Q: How does a binder grip a helical surface where exposed methionine and valine lie among lysines and arginines? That is the problem posed by this target, a DUF910 family protein from Latilactobacillus.

Target: MRTLYDVQQLLKQFGVYVHVGKRLWDIELTSIELRHVYDAGLIDGKVYRDAKMVLVHEHRLEEKQTFNHELLEEKFK

Starting 79-residue minibinder: QSEKEEALEILDEAEEIYEDEPTMLKYVKLVKKLVKKSSDEAVDFLLAAIIAIADYDEDYEDPEKAIKNIEEAIDKAFQ

Co-folded model of the target and the binder:
């Protein structure tokens, strides 16, 4: 399990679909729904650990990309 | 493959993720040392610590509870 897509495919197995259309928001909502599935006992702690760390990684990368874009805009104003 | 090897892969990733967060990096490194030294019986307590590390950024209500949960999971691994 390596990507946001892989976590989304996992959640589809339980009838959970996350698609807002903005990648950062998709990651954040996927994380919320992943926790719900874990709390409901539908996935075990190892699966949750693996999936959650993917989302944390994807979220930090997406935030860094957004921040760098804002810095470039400030620099060219 | 082995439980310890899987946990170490996750902790290596966490170390990279939290490299700019000194408090969390300290706990990631501590849990990594503990996994390397642990017997198989301690793995379940270390799983709880790894989950608490992963939940840290997503605990919007109380980040201090996430840190406390990490510390408690570590303490239980040695009881």
């Amino acid at each position: 399990m390596r990507t946001l897509y892989d976590v989304q495919q996992l959640l589809k197995q339980f009838g959970v679909y996350v698609h807002v259309g903005k990648r950062l928001w998709d990651i954040e909502l996927t994380s919320i729904e992943l926790r719900h599935v874990y709390d409901a006992g539908l996935i075990d702690g190892k699966v949750y650990r693996d999936a959650k760390m993917v989302l944390v990684h994807e979220h930090r990368l997406e935030e860094k990309q957004t921040f760098n874009h804002e810095l470039l805009e400030e620099k060219f104003k | 493959q082995s439980e310890k090897e899987e946990a170490l892969e996750i902790l290596d990733e966490a170390e990279e993720i939290y490299e700019d967060e000194p408090t969390m990096l300290k706990y990631v490194k501590l849990v990594k040392k503990l996994v390397k030294k642990s017997s198989d019986e301690a793995v379940d307590f270390l799983l709880a610590a790894i989950i608490a590390i992963a939940d840290y950024d997503e605990d919007y209500e109380d980040p201090e509870k996430a840190i406390k949960n990490i510390e408690e999971a570590i303490d239980k691994a040695f009881q």

A: It covers the nonpolar patch and offers acidic partners to the positive charges, here using its first and third helices. All the structures and outcomes that follow are predicted, not measured.

Q: What does Glu13Pro do in the binder's first helix?

A: Glu13 rests against the target's Met53. The mutant underperforms badly in silico, with no reliable bound arrangement. Proline lacks a backbone amide hydrogen and probably disrupts the helix.

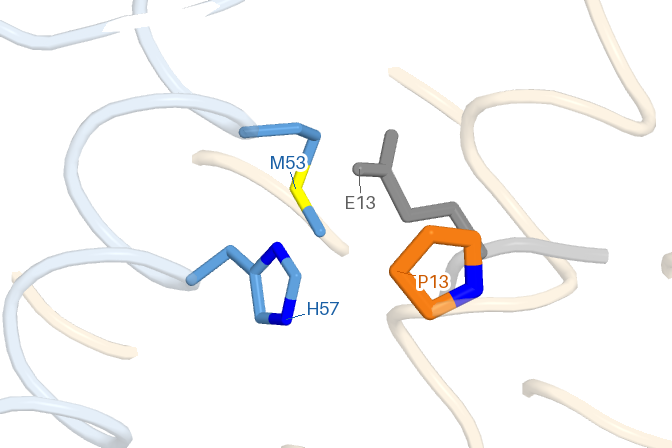
Glu13Pro near target Met53 and His57, with the old side chain gray, the new one orange and target residues blue. Here and below, any dashes link polar atoms that lie close in one sampled model; some don't hold up in repeat predictions, and the text doesn't count them.

Q: And Glu3Asp, in the same helix?

A: Glu3 lies against target Lys46 and forms a salt bridge with it. Shortening it is expected to enhance affinity greatly, and this becomes the baseline. Asp3 keeps the salt bridge without the packing, and the binder shifts. The shorter reach may allow a better overall fit.

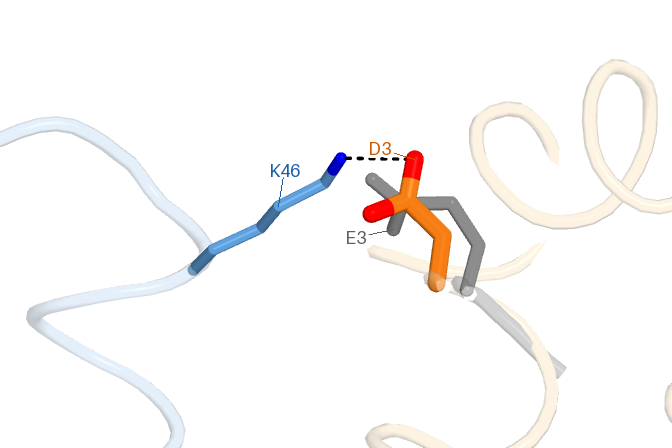
Glu3Asp beside target Lys46.

Q: What about the same shortening in Glu13Asp, at the contact with target Met53?

A: By the model, it is far less likely to bind than the baseline. No convincing complex emerges. Aspartate keeps the charge but favors helices less than glutamate does, which may be the trouble.

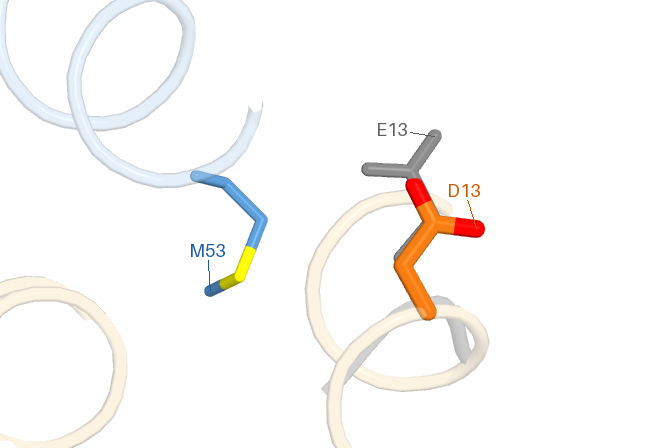
Glu13Asp overlaid on the baseline pose, near target Met53.

Q: In the binder's third helix, what happens with Ala54Tyr?

A: Ala54 sits against target Lys52. The modelled interface deteriorates sharply, leaving the binder's placement uncertain. A space that suits a methyl group probably cannot hold an aromatic ring.

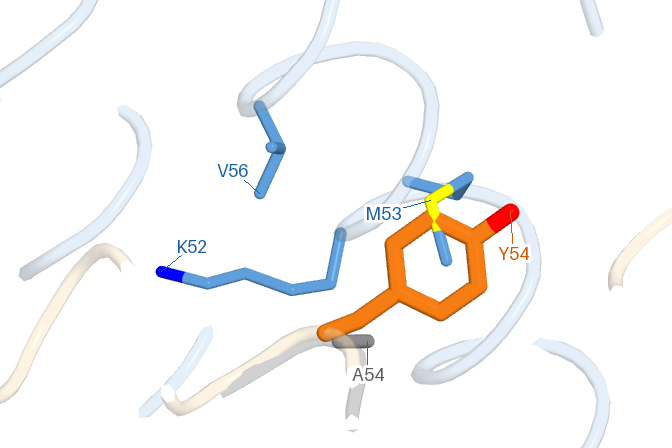
Ala54Tyr overlaid on the baseline pose, with target Lys52, Met53 and Val56.

Q: And Ile50Trp, a turn away?

A: Ile50 leans on target Arg49. Tryptophan underperforms by a wide margin in silico and yields no dependable pose. Although an indole can stack on arginine, it may be too bulky here.

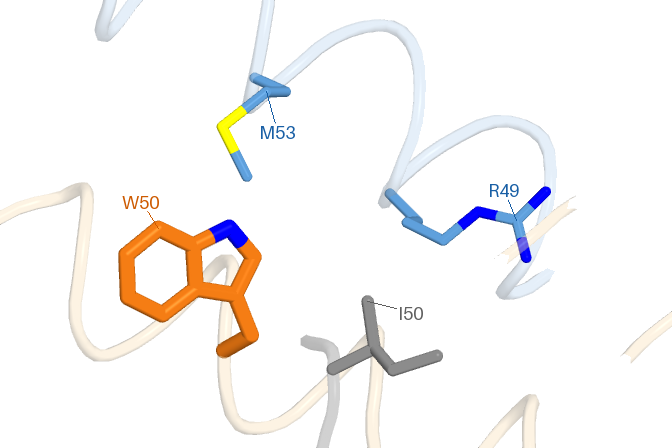
Ile50Trp overlaid on the baseline pose, with target Arg49 and Met53.

Q: How does Phe45Lys fare?

A: Binder Phe45, also in the third helix, has no consistent contact with the target. The mutant outperforms the baseline in silico, so Lys45 is carried forward with Asp3. The lysine makes no lasting contact either, so the interface offers no direct explanation.

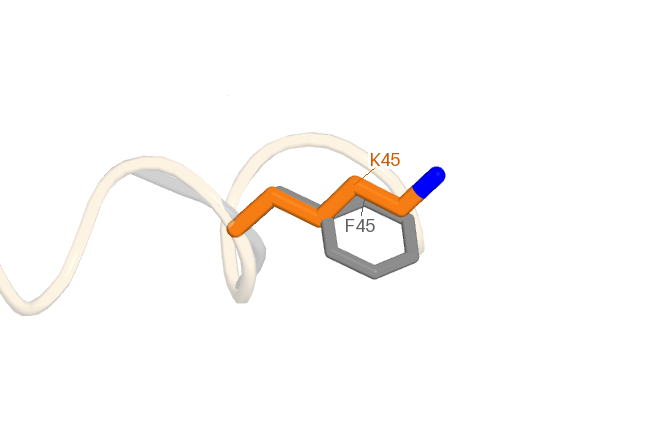
Phe45Lys, with no target residue close enough to draw.

Q: What about Leu47Tyr?

A: Leu47 reaches from the third helix to target Gly45, Lys46 and Arg49. Tyrosine is expected to reduce affinity severely, and no trustworthy pose results. Leucine plausibly fits a shallow hollow over the glycine that a long, rigid ring cannot.

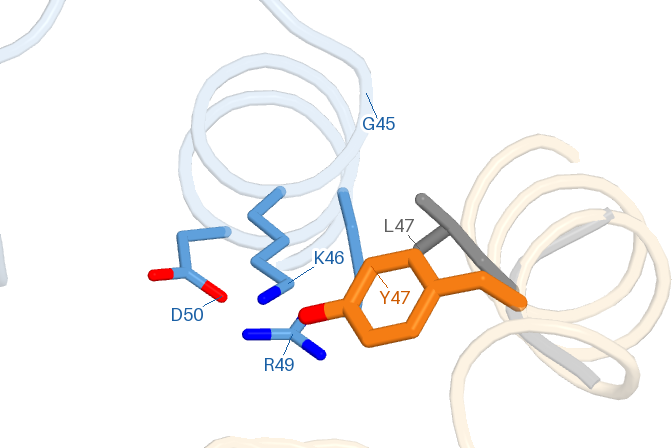
Leu47Tyr overlaid on the baseline pose, with target Gly45, Lys46, Arg49 and Asp50.

Q: Back in the first helix, what does Ile17Asp do?

A: Ile17 touches target Met53, Val56, His57 and Arg60, with a backbone hydrogen bond to Arg60. The model rates the mutant much less likely to bind and cannot place it reliably. Aspartate probably strips away nonpolar packing while putting a charge where it is costly to bury.

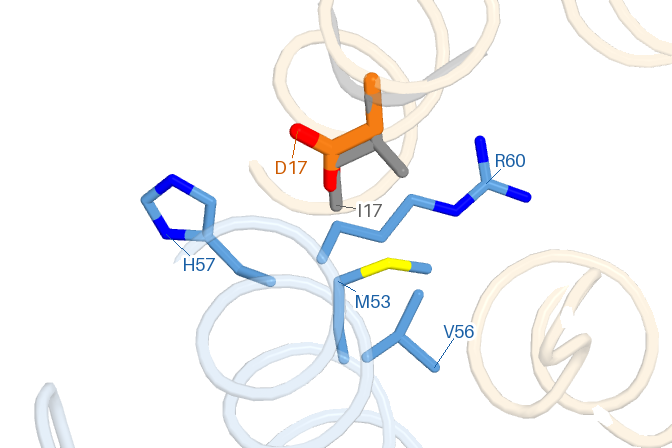
Ile17Asp overlaid on the baseline pose, with target Met53, Val56, His57 and Arg60.

Q: And Asp3Leu, replacing the salt-bridge partner of target Lys46?

A: It underperforms heavily in silico, without a well-defined complex. Leucine cannot pair with the lysine's charge, which suggests that this pairing helps position the helix.

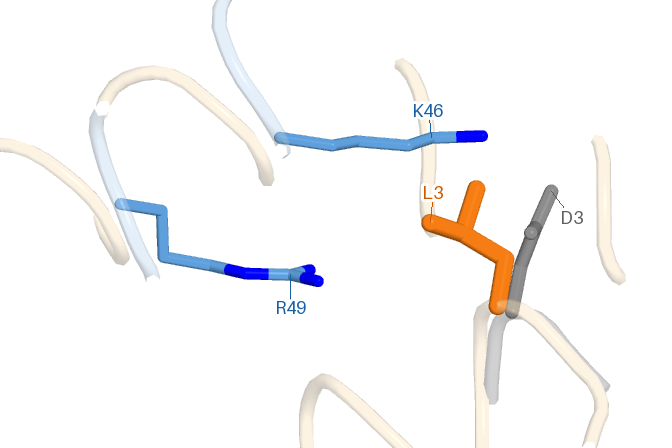
Asp3Leu overlaid on the baseline pose, near target Lys46 and Arg49.

Q: What comes of Ile10Asn?

A: Ile10, in the first helix, lies across target Arg49, Asp50 and Met53. Predicted binding is essentially unchanged, so the baseline keeps isoleucine. Asn10 still touches Arg49 and Met53 and hydrogen-bonds to Asp50. Binder Asp3 gains packing against target Lys46, as does Glu13 against target His57, but binder Glu6 comes near the like-charged Asp50. The gains and costs may cancel.

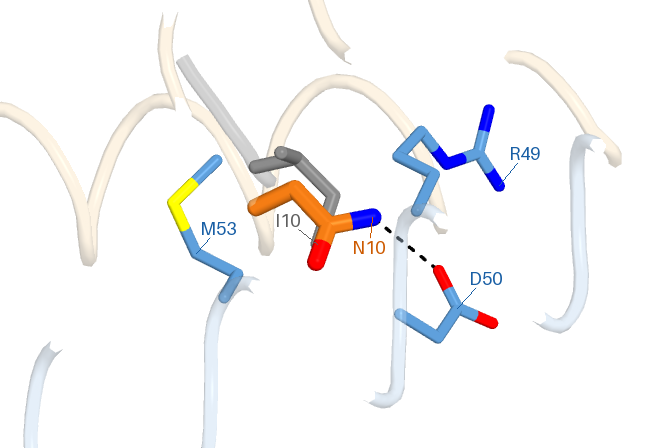
Ile10Asn with target Arg49, Asp50 and Met53.

Q: How about Asp3Gln, a polar replacement at the salt bridge to target Lys46?

A: A large loss of affinity is expected. The binder shifts, the bridge disappears, and Gln3 only grazes target Arg49. Taken with leucine, this suggests that the position needs a negative charge.

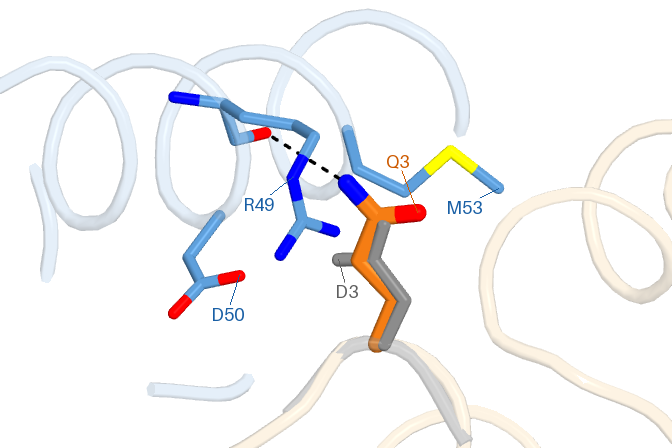
Asp3Gln with target Arg49, Asp50 and Met53, the baseline binder overlaid on the new pose.

Q: What does Leu47Phe do where leucine meets target Gly45, Lys46 and Arg49?

A: The modelled interface deteriorates drastically, and no credible pose remains. Since phenylalanine lacks tyrosine's hydroxyl, the ring itself is the likely obstacle in both.

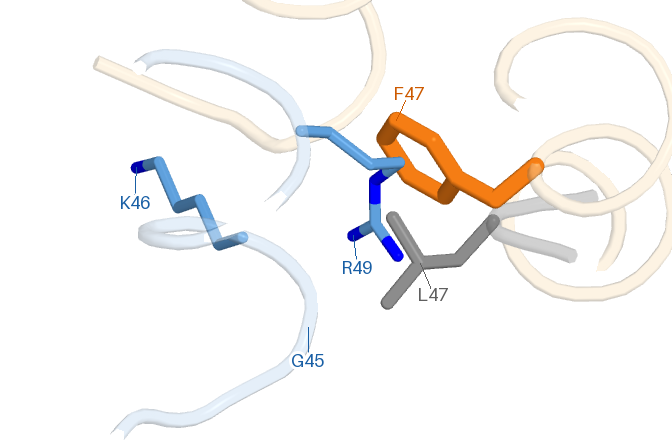
Leu47Phe with target Gly45, Lys46 and Arg49.

Q: And Ala14Leu, in the first helix?

A: Ala14 nestles against target Met53. This mutant is far less likely to bind, by the model. Leu14 still touches Met53, but binder Ile10 loses target Asp50, and binder Ile17 loses target Met53 and His57. The larger side chain seems to prop its neighbors off the surface.

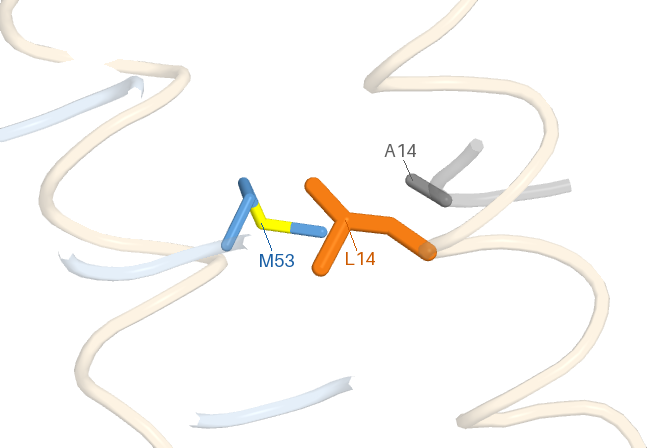
Ala14Leu beside target Met53.

Q: What happens with Glu13Gln?

A: In the baseline, Glu13 contacts target Met53 and hydrogen-bonds to His57. The modelled interface improves, and Gln13 joins the baseline. It merely brushes Met53 and loses the hydrogen bond, while binder Ala54 gains contact with Met53. That may reflect better seating, though the contacts leave the cause unclear. Unlike proline and aspartate, glutamine suits a helix.

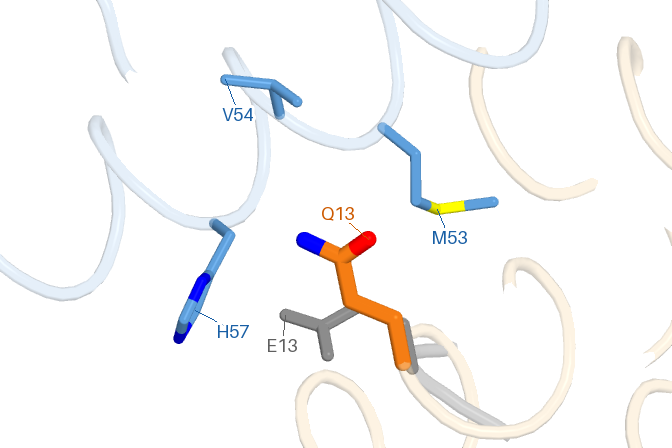
Glu13Gln with target Met53, Val54 and His57.

Q: And Asp57Tyr, in the third helix?

A: Asp57 forms a salt bridge with target Arg60. The mutation is expected to reduce affinity greatly. Tyr57 lies against target Val56, His59 and Arg60 and hydrogen-bonds to His59 and Glu63, but these contacts apparently cannot make up for the lost charge pair.

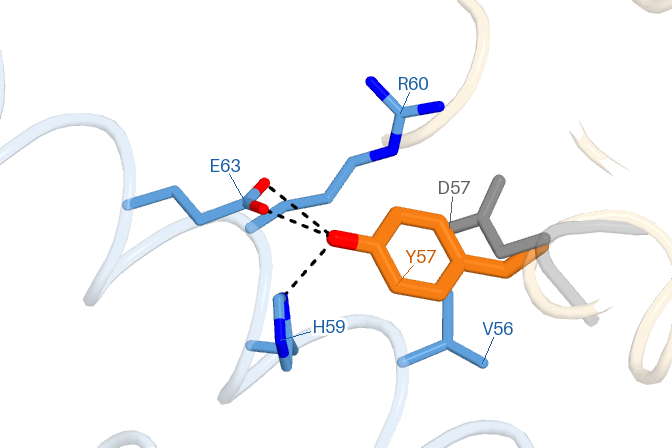
Asp57Tyr with target Val56, His59, Arg60 and Glu63.

Q: What does Leu47Tyr do with Gln13 in place?

A: Leu47 still covers target Gly45, Lys46 and Arg49. Once again tyrosine underperforms severely in silico, with no reliable placement. The ring presumably fits no better in this background.

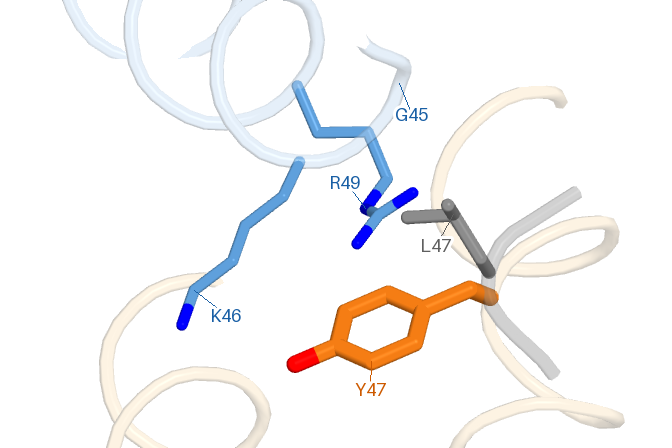
Leu47Tyr with target Gly45, Lys46 and Arg49.

Q: Which design ranks highest overall?

A: Glu3Asp + Glu13Gln + Phe45Lys, which far outperforms the starting design in silico and has a confidently predicted interface.

Its sequence: QSDKEEALEILDQAEEIYEDEPTMLKYVKLVKKLVKKSSDEAVDKLLAAIIAIADYDEDYEDPEKAIKNIEEAIDKAFQ

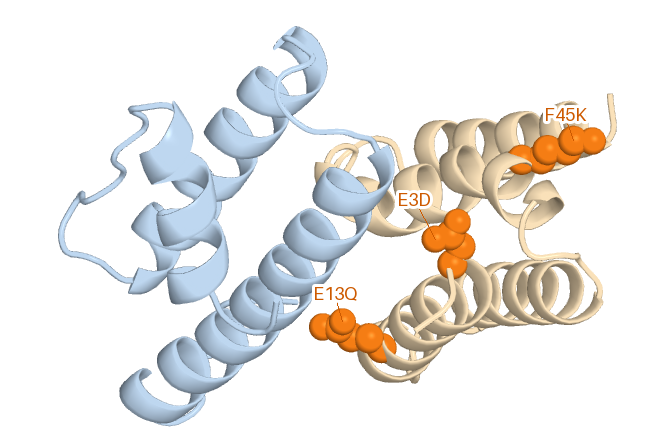
The whole complex, target pale blue and binder pale orange, with the side chains from Glu3Asp + Glu13Gln + Phe45Lys as orange spheres.

Q: So what does this target want from a binder?

A: The predictions favor a closely fitted aliphatic center. Binder Ile10, Ala14 and Ile17 surround target Met53, while Leu47, Ile50, Ile51 and Ala54 follow the target helix from Gly45 to Met53. Position 10 also tolerates asparagine.

Around that center, they favor acidic side chains facing the target's positive charges. Binder Asp3 and Asp44 pair with Lys46, Asp55 with Arg35, Glu58 with Lys52, and Glu21 and Asp57 with Arg60. Of these, only positions 3 and 57 are probed by mutation, and aspartate ranks best among the residues compared at each. Glutamine is preferred at binder position 13 and, away from the interface, lysine at 45.

The predictions disfavor aromatic rings at binder positions 47, 50, 54 and 57, extra bulk at 14, aspartate at 17, neutral residues at 3, and poor helix formers at 13.